# Fitting a nanobody to a hydrophobic sheet on VirB7

An exposed β-sheet poses an awkward chemical problem. Its greasy side chains offer surface to bury, but they lie beside polar groups that give up water reluctantly. The site considered here, on the bacterial type IV secretion system putative lipoprotein VirB7, mixes isoleucine, leucine and valine with threonine, asparagine and glutamate.

Target sequence: MKKRYLIITVLILLLSGCNKVTKENYDKIESGMSYNEVVEVLGKPKGCSETLGISNCEWKNDDAMIAITFISNQVTIAVAHGLK

Starting nanobody: QVQLVESGGGSVQAGGSLRLSCAASGTLSNYFAVGWFRQAPGKEREGVAALHPKYGLTYYADSVKGRFTVSLDNAKNTVYLQMNSLKPEDTALYYCAAIRIVVSDSGPLNLEYYWGQGTQVTVSA

Backbone model:
């Protein structure tokens, strides 16, 4: 019982802390960061489109969005809407 | 809105070289990307090479790396594609493109394309 409750409690807390589309995390995104470095901060994007070495990726939850453009695996432009 | 006019296409034997030019009606260094696409008969259009003027970065498709060089002359508002060691599979209609990145008030970043009319490159064996 105690071990099962601890596991359930930890899982619930991890799920509650999984919102990575936040102002705090957006502020960690810097020009020149790689895609993998961004994923370590923001998690996997909702999706990306690619052309001419440009990768345009979006992270989104119900109320907020971060969009990042990579050129040759380097952050060049980052914008956000609805961050808390 | 920039207008783009390609030139320099033509026919050449395999192993030969061509230089494509794309003259613009205005400044290209303000665009997010300037570059070249191509489309062979029965195939989808593919990106070939690009410059990203603000960032000093270039892109080349794997199929053209080491053979093609993209460059921009800001004084002439002209982007070039130097094509060396041409192969029959390089035969295509080559399009110049200028790309803006657009931020909407409530949406993600989008790419806006301005296209030239294209110039034909034909490479014979």
């Amino acid at each position: 019982m105690k071990k099962r409750y601890l596991i359930i409690t930890v899982l619930i807390l991890l799920l509650s802390g999984c919102n990575k589309v936040t102002k705090e995390n957006y502020d960690k995104i810097e020009s020149g960061m790689s895609y993998n470095e961004v994923v370590e901060v923001l998690g996997k994007p909702k999706g990306c489109s690619e052309t001419l070495g440009i990768s345009n990726c979006e992270w989104k939850n119900d109320d907020a969005m971060i969009a990042i453009t990579f050129i040759s695996n380097q952050v060049t432009i980052a914008v956000a809407h609805g961050l808390k | 809105q920039v207008q783009l006019v390609e030139s320099g296409g033509g026919s050449v034997q395999a192993g030969g070289s061509l230089r494509l030019s794309c003259a613009a009606s205005g400044t290209l260094s303000n665009y997010f990307a300037v570059g070249w696409f191509r489309q062979a008969p029965g195939k989808e259009r593919e990106g070939v090479a690009a410059l990203h003027p603000k960032y000093g970065l270039t892109y080349y498709a794997d199929s053209v790396k080491g053979r093609f060089t993209v460059s921009l002359d800001n004084a002439k508002n002209t982007v070039y594609l130097q094509m060396n060691s041409l192969k029959p599979e390089d035969t295509a209609l080559y399009y110049c493109a200028a790309i803006r990145i657009v931020v909407s008030d409530s949406g993600p970043l989008n790419l806006e394309y301005y296209w030239g009319q294209g110039t034909q490159v034909t490479v014979s064996a």

Numbering is sequential along each chain and follows no antibody scheme. In the starting design, the nanobody's CDR1 and CDR2 loops, with one framework residue, covered the target around Leu52, Ile54 and Ile71, while CDR3 reached across to Ala67, Ile77 and Val79.

In each round, a script made changes to the running best. All structures and binding effects described here were computed, and none has been tested experimentally.

## Round 1: Ala50Phe + Leu109His

Ala50Phe + Leu109His was predicted to bind far worse than the start. Ala50 in CDR2 had rested against target Leu52, and Leu109 in CDR3 against target Ala67, Ile68, Ile77 and Val79. The variant had no reliable binding pose. Crowding by phenylalanine and polar histidine in a greasy patch were both plausible causes.

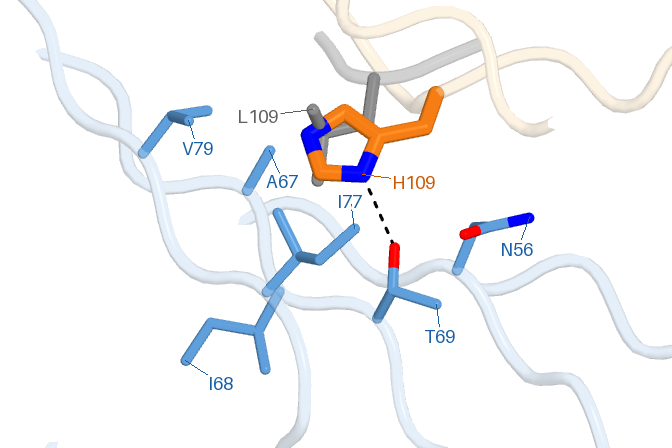
Leu109His near target Ala67, Ile68, Ile77 and Val79, with the old side chain gray, the new one orange and target residues blue. In every panel, a dashed line is a polar contact in that particular model; the description keeps to bonds found in a majority of the models.

## Round 2: Ala50Phe + Asp105Pro

Ala50Phe + Asp105Pro ranked far lower and could not be placed with confidence. Asp105 in CDR3 had made a backbone hydrogen bond to target His81, which proline might disrupt by constraining the loop. Phenylalanine beside target Leu52 again shared the suspicion.

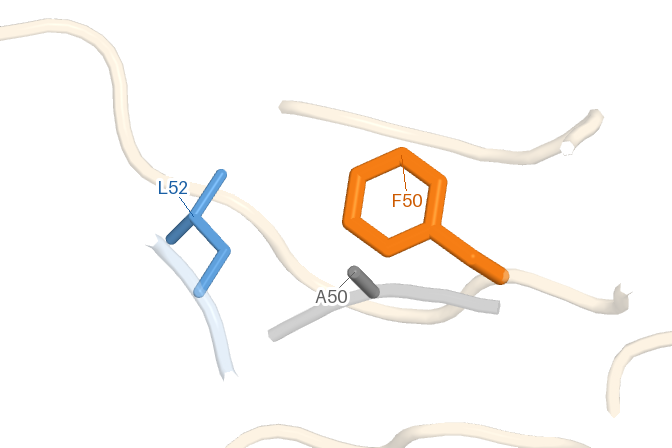
Ala50Phe beside target Leu52.

## Round 3: Ala33Arg

Ala33Arg alone brought a large predicted loss. Ala33 in CDR1 had only grazed target Ile54, yet its replacement left the pose uncertain. A long, charged side chain was probably hard to accommodate beside that hydrophobic surface.

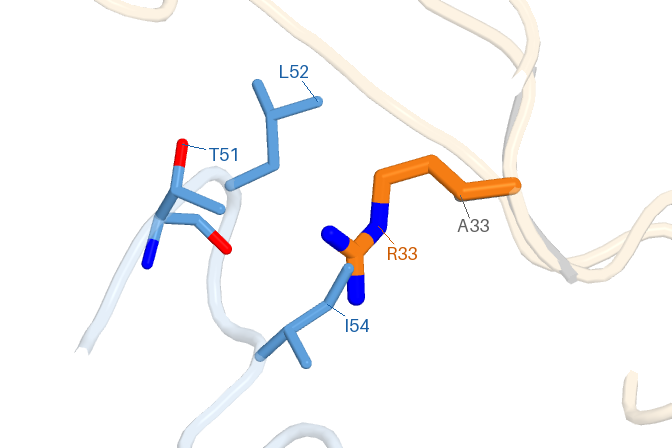
Ala33Arg overlaid on the earlier pose, near target Thr51, Leu52 and Ile54.

## Round 4: Tyr59Arg + Ser106Asn

Tyr59Arg + Ser106Asn was a far poorer predicted binder, with no dependable pose. Tyr59 in CDR2 had lain against target Leu52 and Gly53, whereas Ser106 in CDR3 had no consistent partner. Losing the aromatic ring seemed the likelier cause, though the changes were not separated.

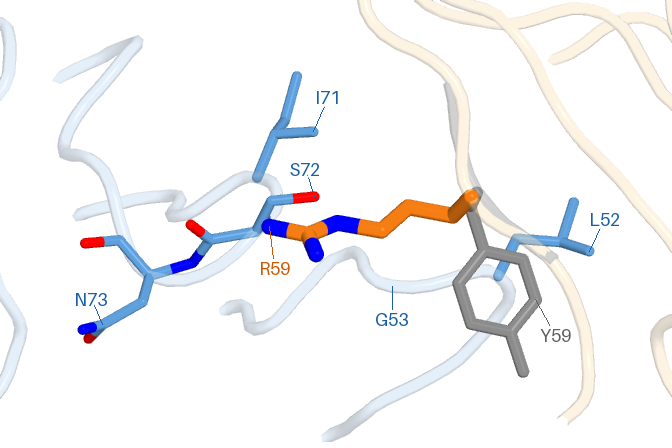
Tyr59Arg overlaid on the earlier pose, near target Leu52, Gly53 and Ser72.

## Round 5: His52Asp + Gly107Ser

With His52Asp + Gly107Ser, the design ranked far lower and its placement became doubtful. His52 in CDR2 had pressed against target Ile54 and Ile71, where burying a carboxylate should be costly. Gly107 had only brushed target Met65 and His81, but serine could also have altered the shape of CDR3.

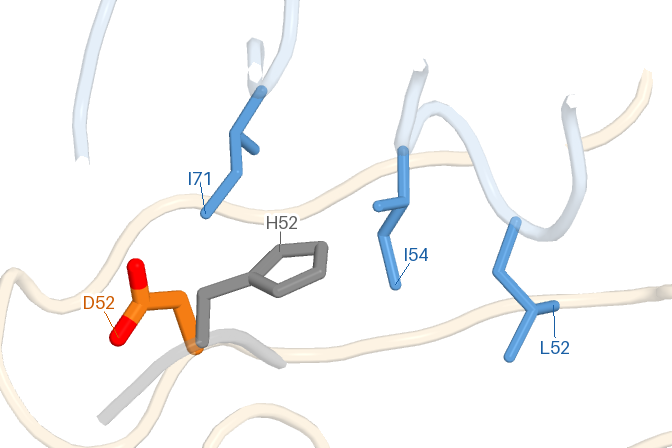
His52Asp overlaid on the earlier pose, near target Leu52, Ile54 and Ile71.

## Round 6: Ala33Val + Ser104Asp

Ala33Val + Ser104Asp was predicted to bind worse. Valine made fuller contact with target Ile54 than alanine had, but position 104 lost its backbone hydrogen bond to target His81. Binder Val103 and Leu109 also let go of target Val79 and Ile68, respectively, suggesting that a disturbed CDR3 outweighed any local benefit.

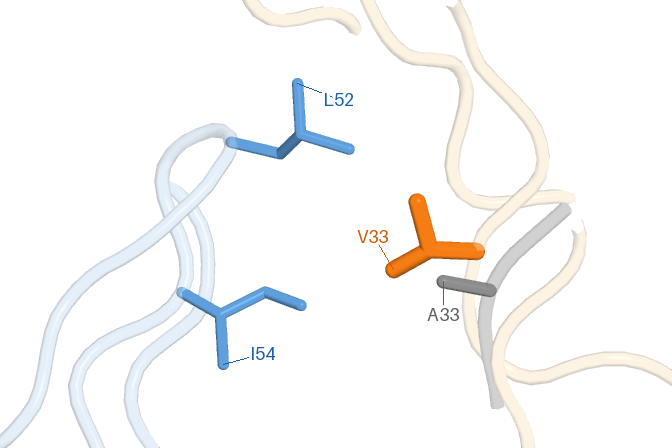
Ala33Val beside target Leu52 and Ile54.

## Round 7: Tyr55Trp + Tyr113Trp

Tyr55Trp + Tyr113Trp gave a predicted loss. In CDR2, Trp55 kept target Ile71 and Thr76 and added Ile77. In CDR3, Trp113 settled against target Thr51 and Leu52, where tyrosine had merely skimmed Thr51. Binder Leu111, however, lost target Ile54, so the larger rings may have gained contact at a neighbor's expense.

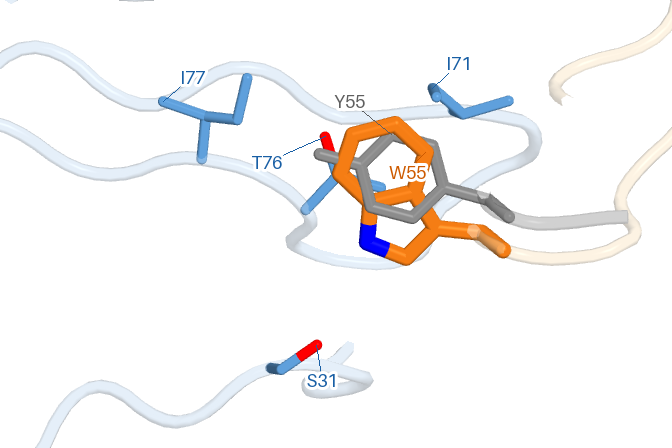
Tyr55Trp near target Ile71, Thr76 and Ile77.

## Round 8: His52Ile

His52Ile ranked far lower than the starting design, which was still the running best. No convincing pose emerged, even though isoleucine matched the chemistry of histidine's partners, target Ile54 and Ile71. Hydrophobicity was apparently not enough, and the flat shape of a ring may have mattered.

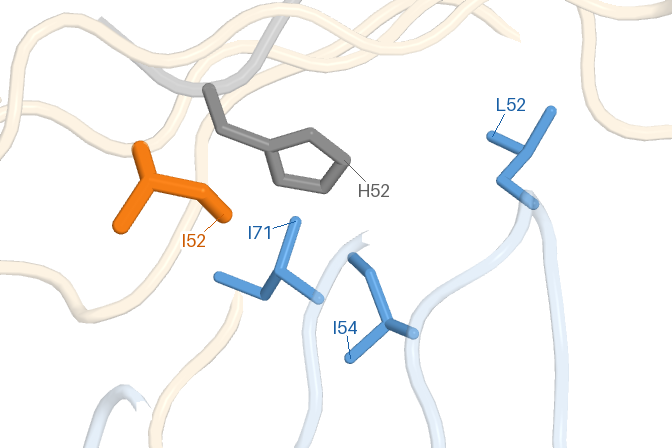
His52Ile near target Leu52, Ile54 and Ile71.

## Round 9: Asn110Asp + Leu111Asn

Asn110Asp + Leu111Asn was a better predicted binder and became the running best. Position 111 in CDR3 traded packing against target Ile54 for a hydrogen bond to target Asn56, while binder Ile99 took up contact with Ile54. Position 110 only grazed Asn56, before and after. The pair plausibly helped by satisfying a polar group while keeping its greasy neighbor covered.

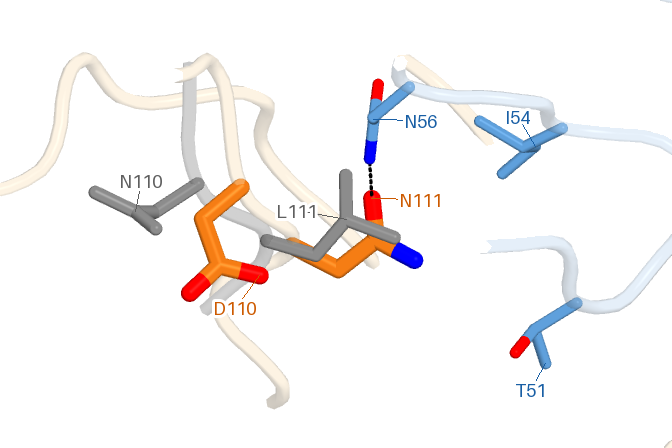
Asn110Asp + Leu111Asn near target Thr51, Ile54 and Asn56.

## Round 10: Ile101Val

Ile101Val was predicted to bind worse than the new running best. Both side chains at this CDR3 position met target Ile77, so the contacts did not explain the loss. Valine, one carbon smaller, may have filled the space less snugly.

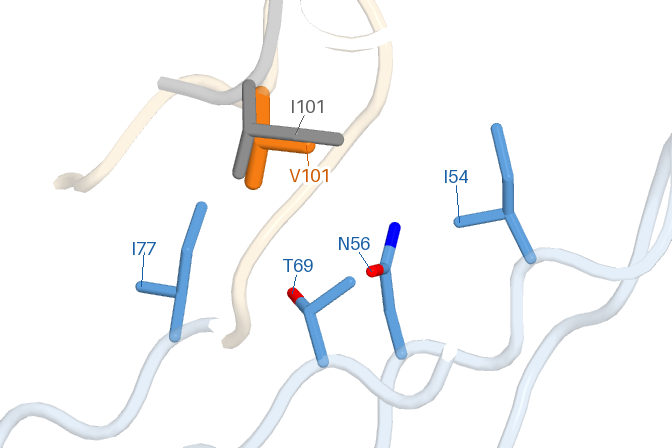
Ile101Val near target Ile54, Asn56, Thr69 and Ile77.

## Round 11: Ile99Pro + Asp110Tyr

A large predicted loss followed Ile99Pro + Asp110Tyr, and the pose was unresolved. Ile99 had covered target Ile54, and Asp110 had lightly touched target Asn56. Proline could have distorted the base of CDR3, or tyrosine could have been too bulky.

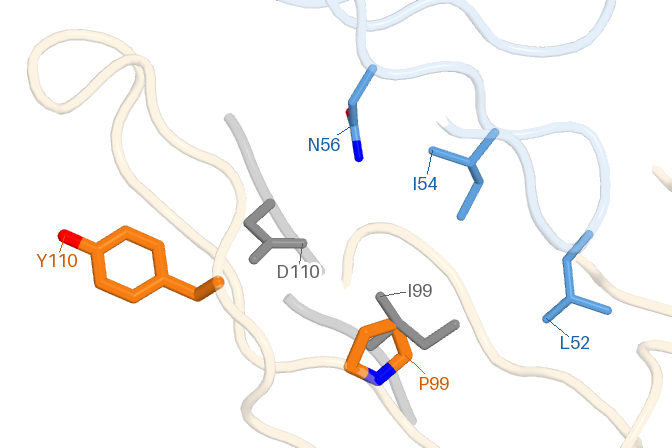
Ile99Pro + Asp110Tyr overlaid on the earlier pose, near target Leu52, Ile54 and Asn56.

## Round 12: Tyr113Ser

Tyr113Ser made a far poorer predicted binder. Tyrosine had only skimmed target Thr51, and serine made no lasting contact, a difference too small to explain the result. The ring may instead have supported the conformation of CDR3.

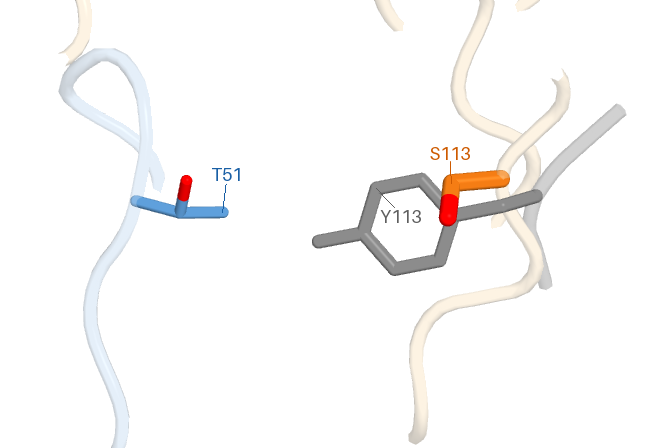
Tyr113Ser beside target Thr51.

## Round 13: Pro108Gly

Pro108Gly produced a large predicted gain and was carried forward. This CDR3 proline had leaned on target Glu58, whereas glycine only brushed Glu58, Met65 and Ala67. Binder Leu109 also lost a contact with target Thr69. Added packing therefore could not explain the gain, but glycine's backbone freedom may have relieved strain in the loop.

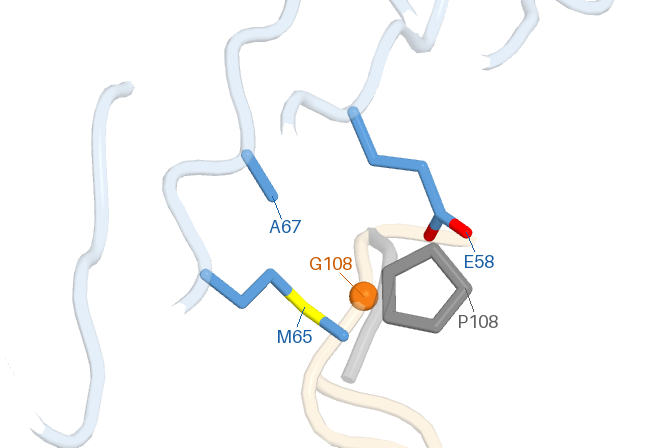
Pro108Gly near target Glu58, Met65 and Ala67.

## Round 14: Tyr113Phe

Tyr113Phe ranked about level with the running best and was not kept. Phenylalanine grazed target Thr51 just as tyrosine had. Set beside the serine result, this suggested that the ring mattered and its hydroxyl was dispensable.

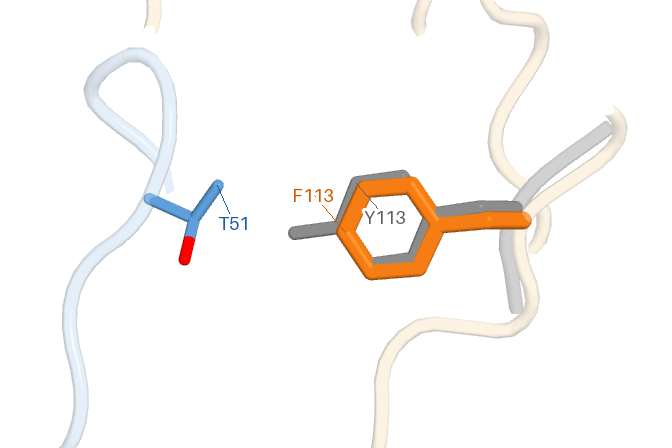
Tyr113Phe beside target Thr51.

## Round 15: Ile101Val + Gly108Leu

Ile101Val + Gly108Leu ranked lower. In the running best, Ile101 reached target Thr69 and Ile77, but valine kept only Ile77. Leu108 packed against target Glu58 and Met65, and binder Leu109 regained Thr69. Valine had already been unfavorable alone, so the effect of leucine remained unclear.

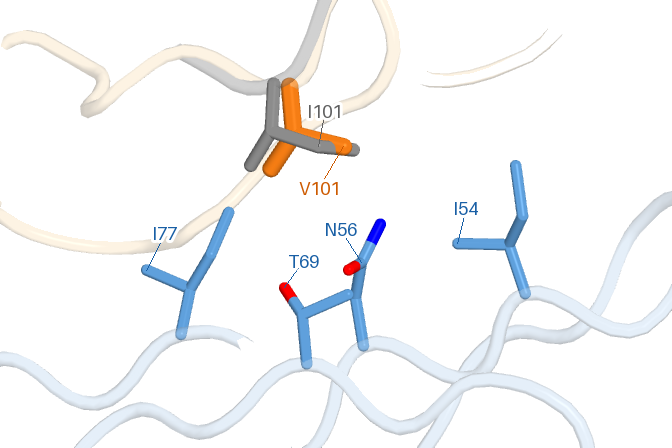
Ile101Val among target Ile54, Asn56, Thr69 and Ile77.

## Round 16: Tyr59Asn + Leu109Phe

Tyr59Asn + Leu109Phe was predicted to bind far worse. Asn59 kept target Leu52, lost Gly53 and hydrogen-bonded to Ser72, while Phe109 added target Asn56 to leucine's partners. Elsewhere, binder Phe32, Phe37 and Ile99 lost target Thr76, Thr51 and Ile54, respectively. Such scattered losses suggested that the whole nanobody sat less well.

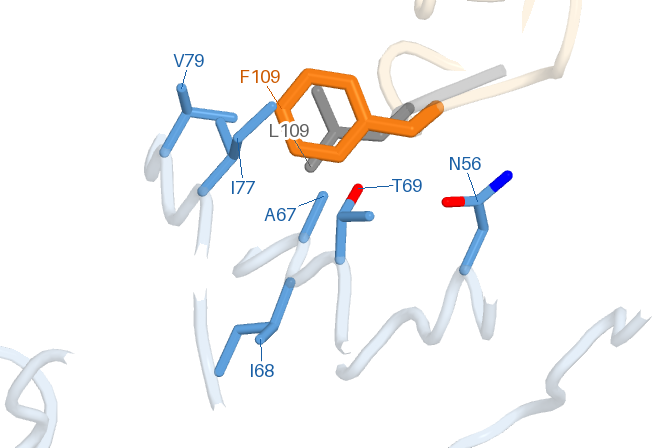
Leu109Phe near target Asn56, Ala67, Ile68, Ile77 and Val79.

## Round 17: Leu57Ile

Leu57Ile left predicted binding essentially unchanged, and leucine stayed. Either isomer rested against target Ile71, so this CDR2 position seemed to tolerate a shift in branching.

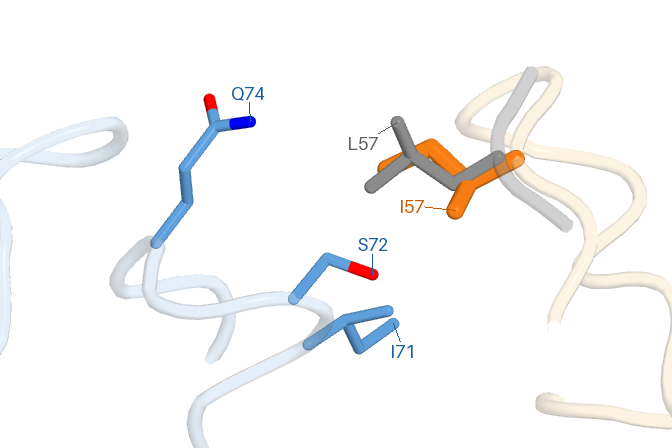
Leu57Ile near target Ile71, Ser72 and Gln74.

## Round 18: His52Phe + Tyr113Phe

His52Phe + Tyr113Phe ranked higher, and both changes entered the running best. Phe52 kept histidine's partners, target Ile54 and Ile71. Phe113 still skimmed target Thr51, although binder Phe37 lost its contact there. Since Tyr113Phe alone had been neutral, His52Phe probably supplied the gain. A flat, nonpolar ring suiting those isoleucines would also fit the losses seen with aspartate and isoleucine at position 52.

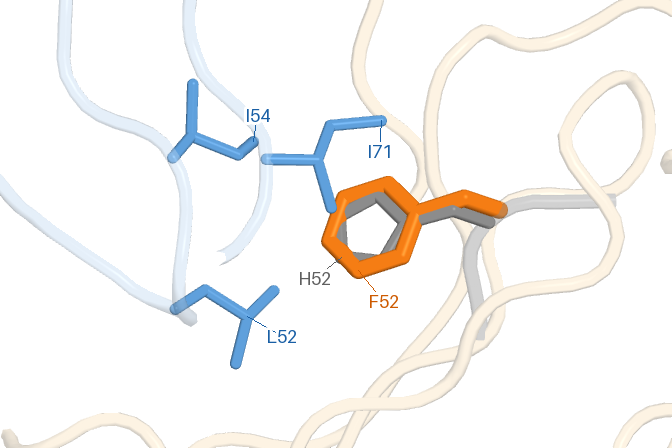
His52Phe near target Leu52, Ile54 and Ile71.

## Round 19: Ala50Phe + Thr58Asp

Ala50Phe + Thr58Asp, both in CDR2, gave a far poorer predicted binder. Phe50 still met target Leu52, Asp58 lost threonine's faint contact with target Ser72, and binder Leu109 regained a backbone hydrogen bond to target Asn56. These contacts did not account for the loss. Every design containing Phe50 fared badly, hinting at limited room, but that change was never tried alone.

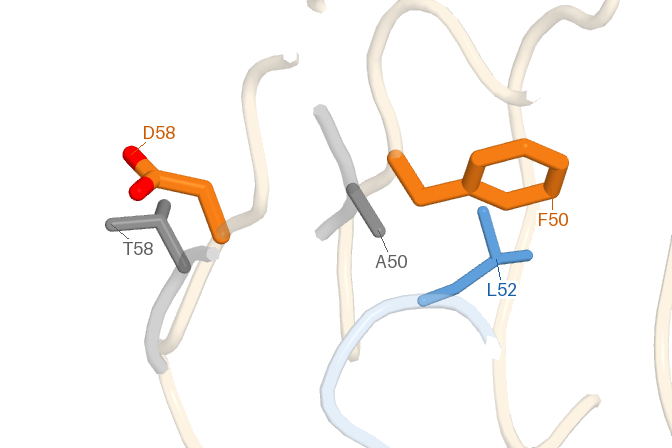
Ala50Phe + Thr58Asp with target Leu52.

## The final design

The best design came from round 18 and carried His52Phe + Pro108Gly + Asn110Asp + Leu111Asn + Tyr113Phe. It was predicted to bind far better than the start, with a confidently modeled interface.

Final sequence: QVQLVESGGGSVQAGGSLRLSCAASGTLSNYFAVGWFRQAPGKEREGVAALFPKYGLTYYADSVKGRFTVSLDNAKNTVYLQMNSLKPEDTALYYCAAIRIVVSDSGGLDNEFYWGQGTQVTVSA

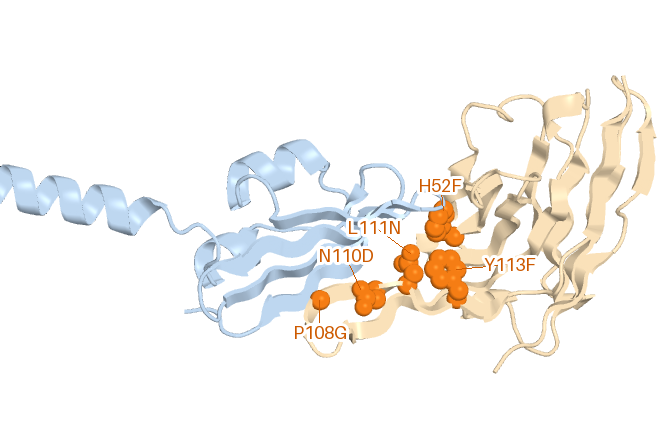
The final complex, with the target pale blue, the binder pale orange and side chains that differ from the start as orange spheres.

## What this target wants from a binder

The predictions favored a close-fitting hydrophobic cover. Binder Phe32 and Phe52 both lay against target Ile54 and Ile71, with Tyr55 and Leu57 also meeting Ile71. Binder Phe37, Ala50 and Tyr59 surrounded target Leu52. In CDR3, Ile99 covered target Ile54, Ile101 met Thr69 and Ile77, and Leu109 occupied the patch formed by Ala67, Ile68, Ile77 and Val79.

Within the binder, the preferred choices were a nonpolar aromatic ring at 52, isoleucine over valine at 101, and either leucine or isoleucine at 57. Polarity found its place at Asn111, introduced together with Asp110, as a hydrogen-bond partner for target Asn56. Glycine at 108 and tyrosine or phenylalanine at 113 were favored despite little target contact, perhaps through loop shape.

The predictions argued against arginine at 33, isoleucine at 52 and serine at 113. Paired changes cautioned, less conclusively, against bulk at 50, charge at 52, new prolines in CDR3 and replacing Tyr59 or Leu109. Larger side chains often added contacts in designs that ranked lower, so each change was best judged by what happened across the whole interface.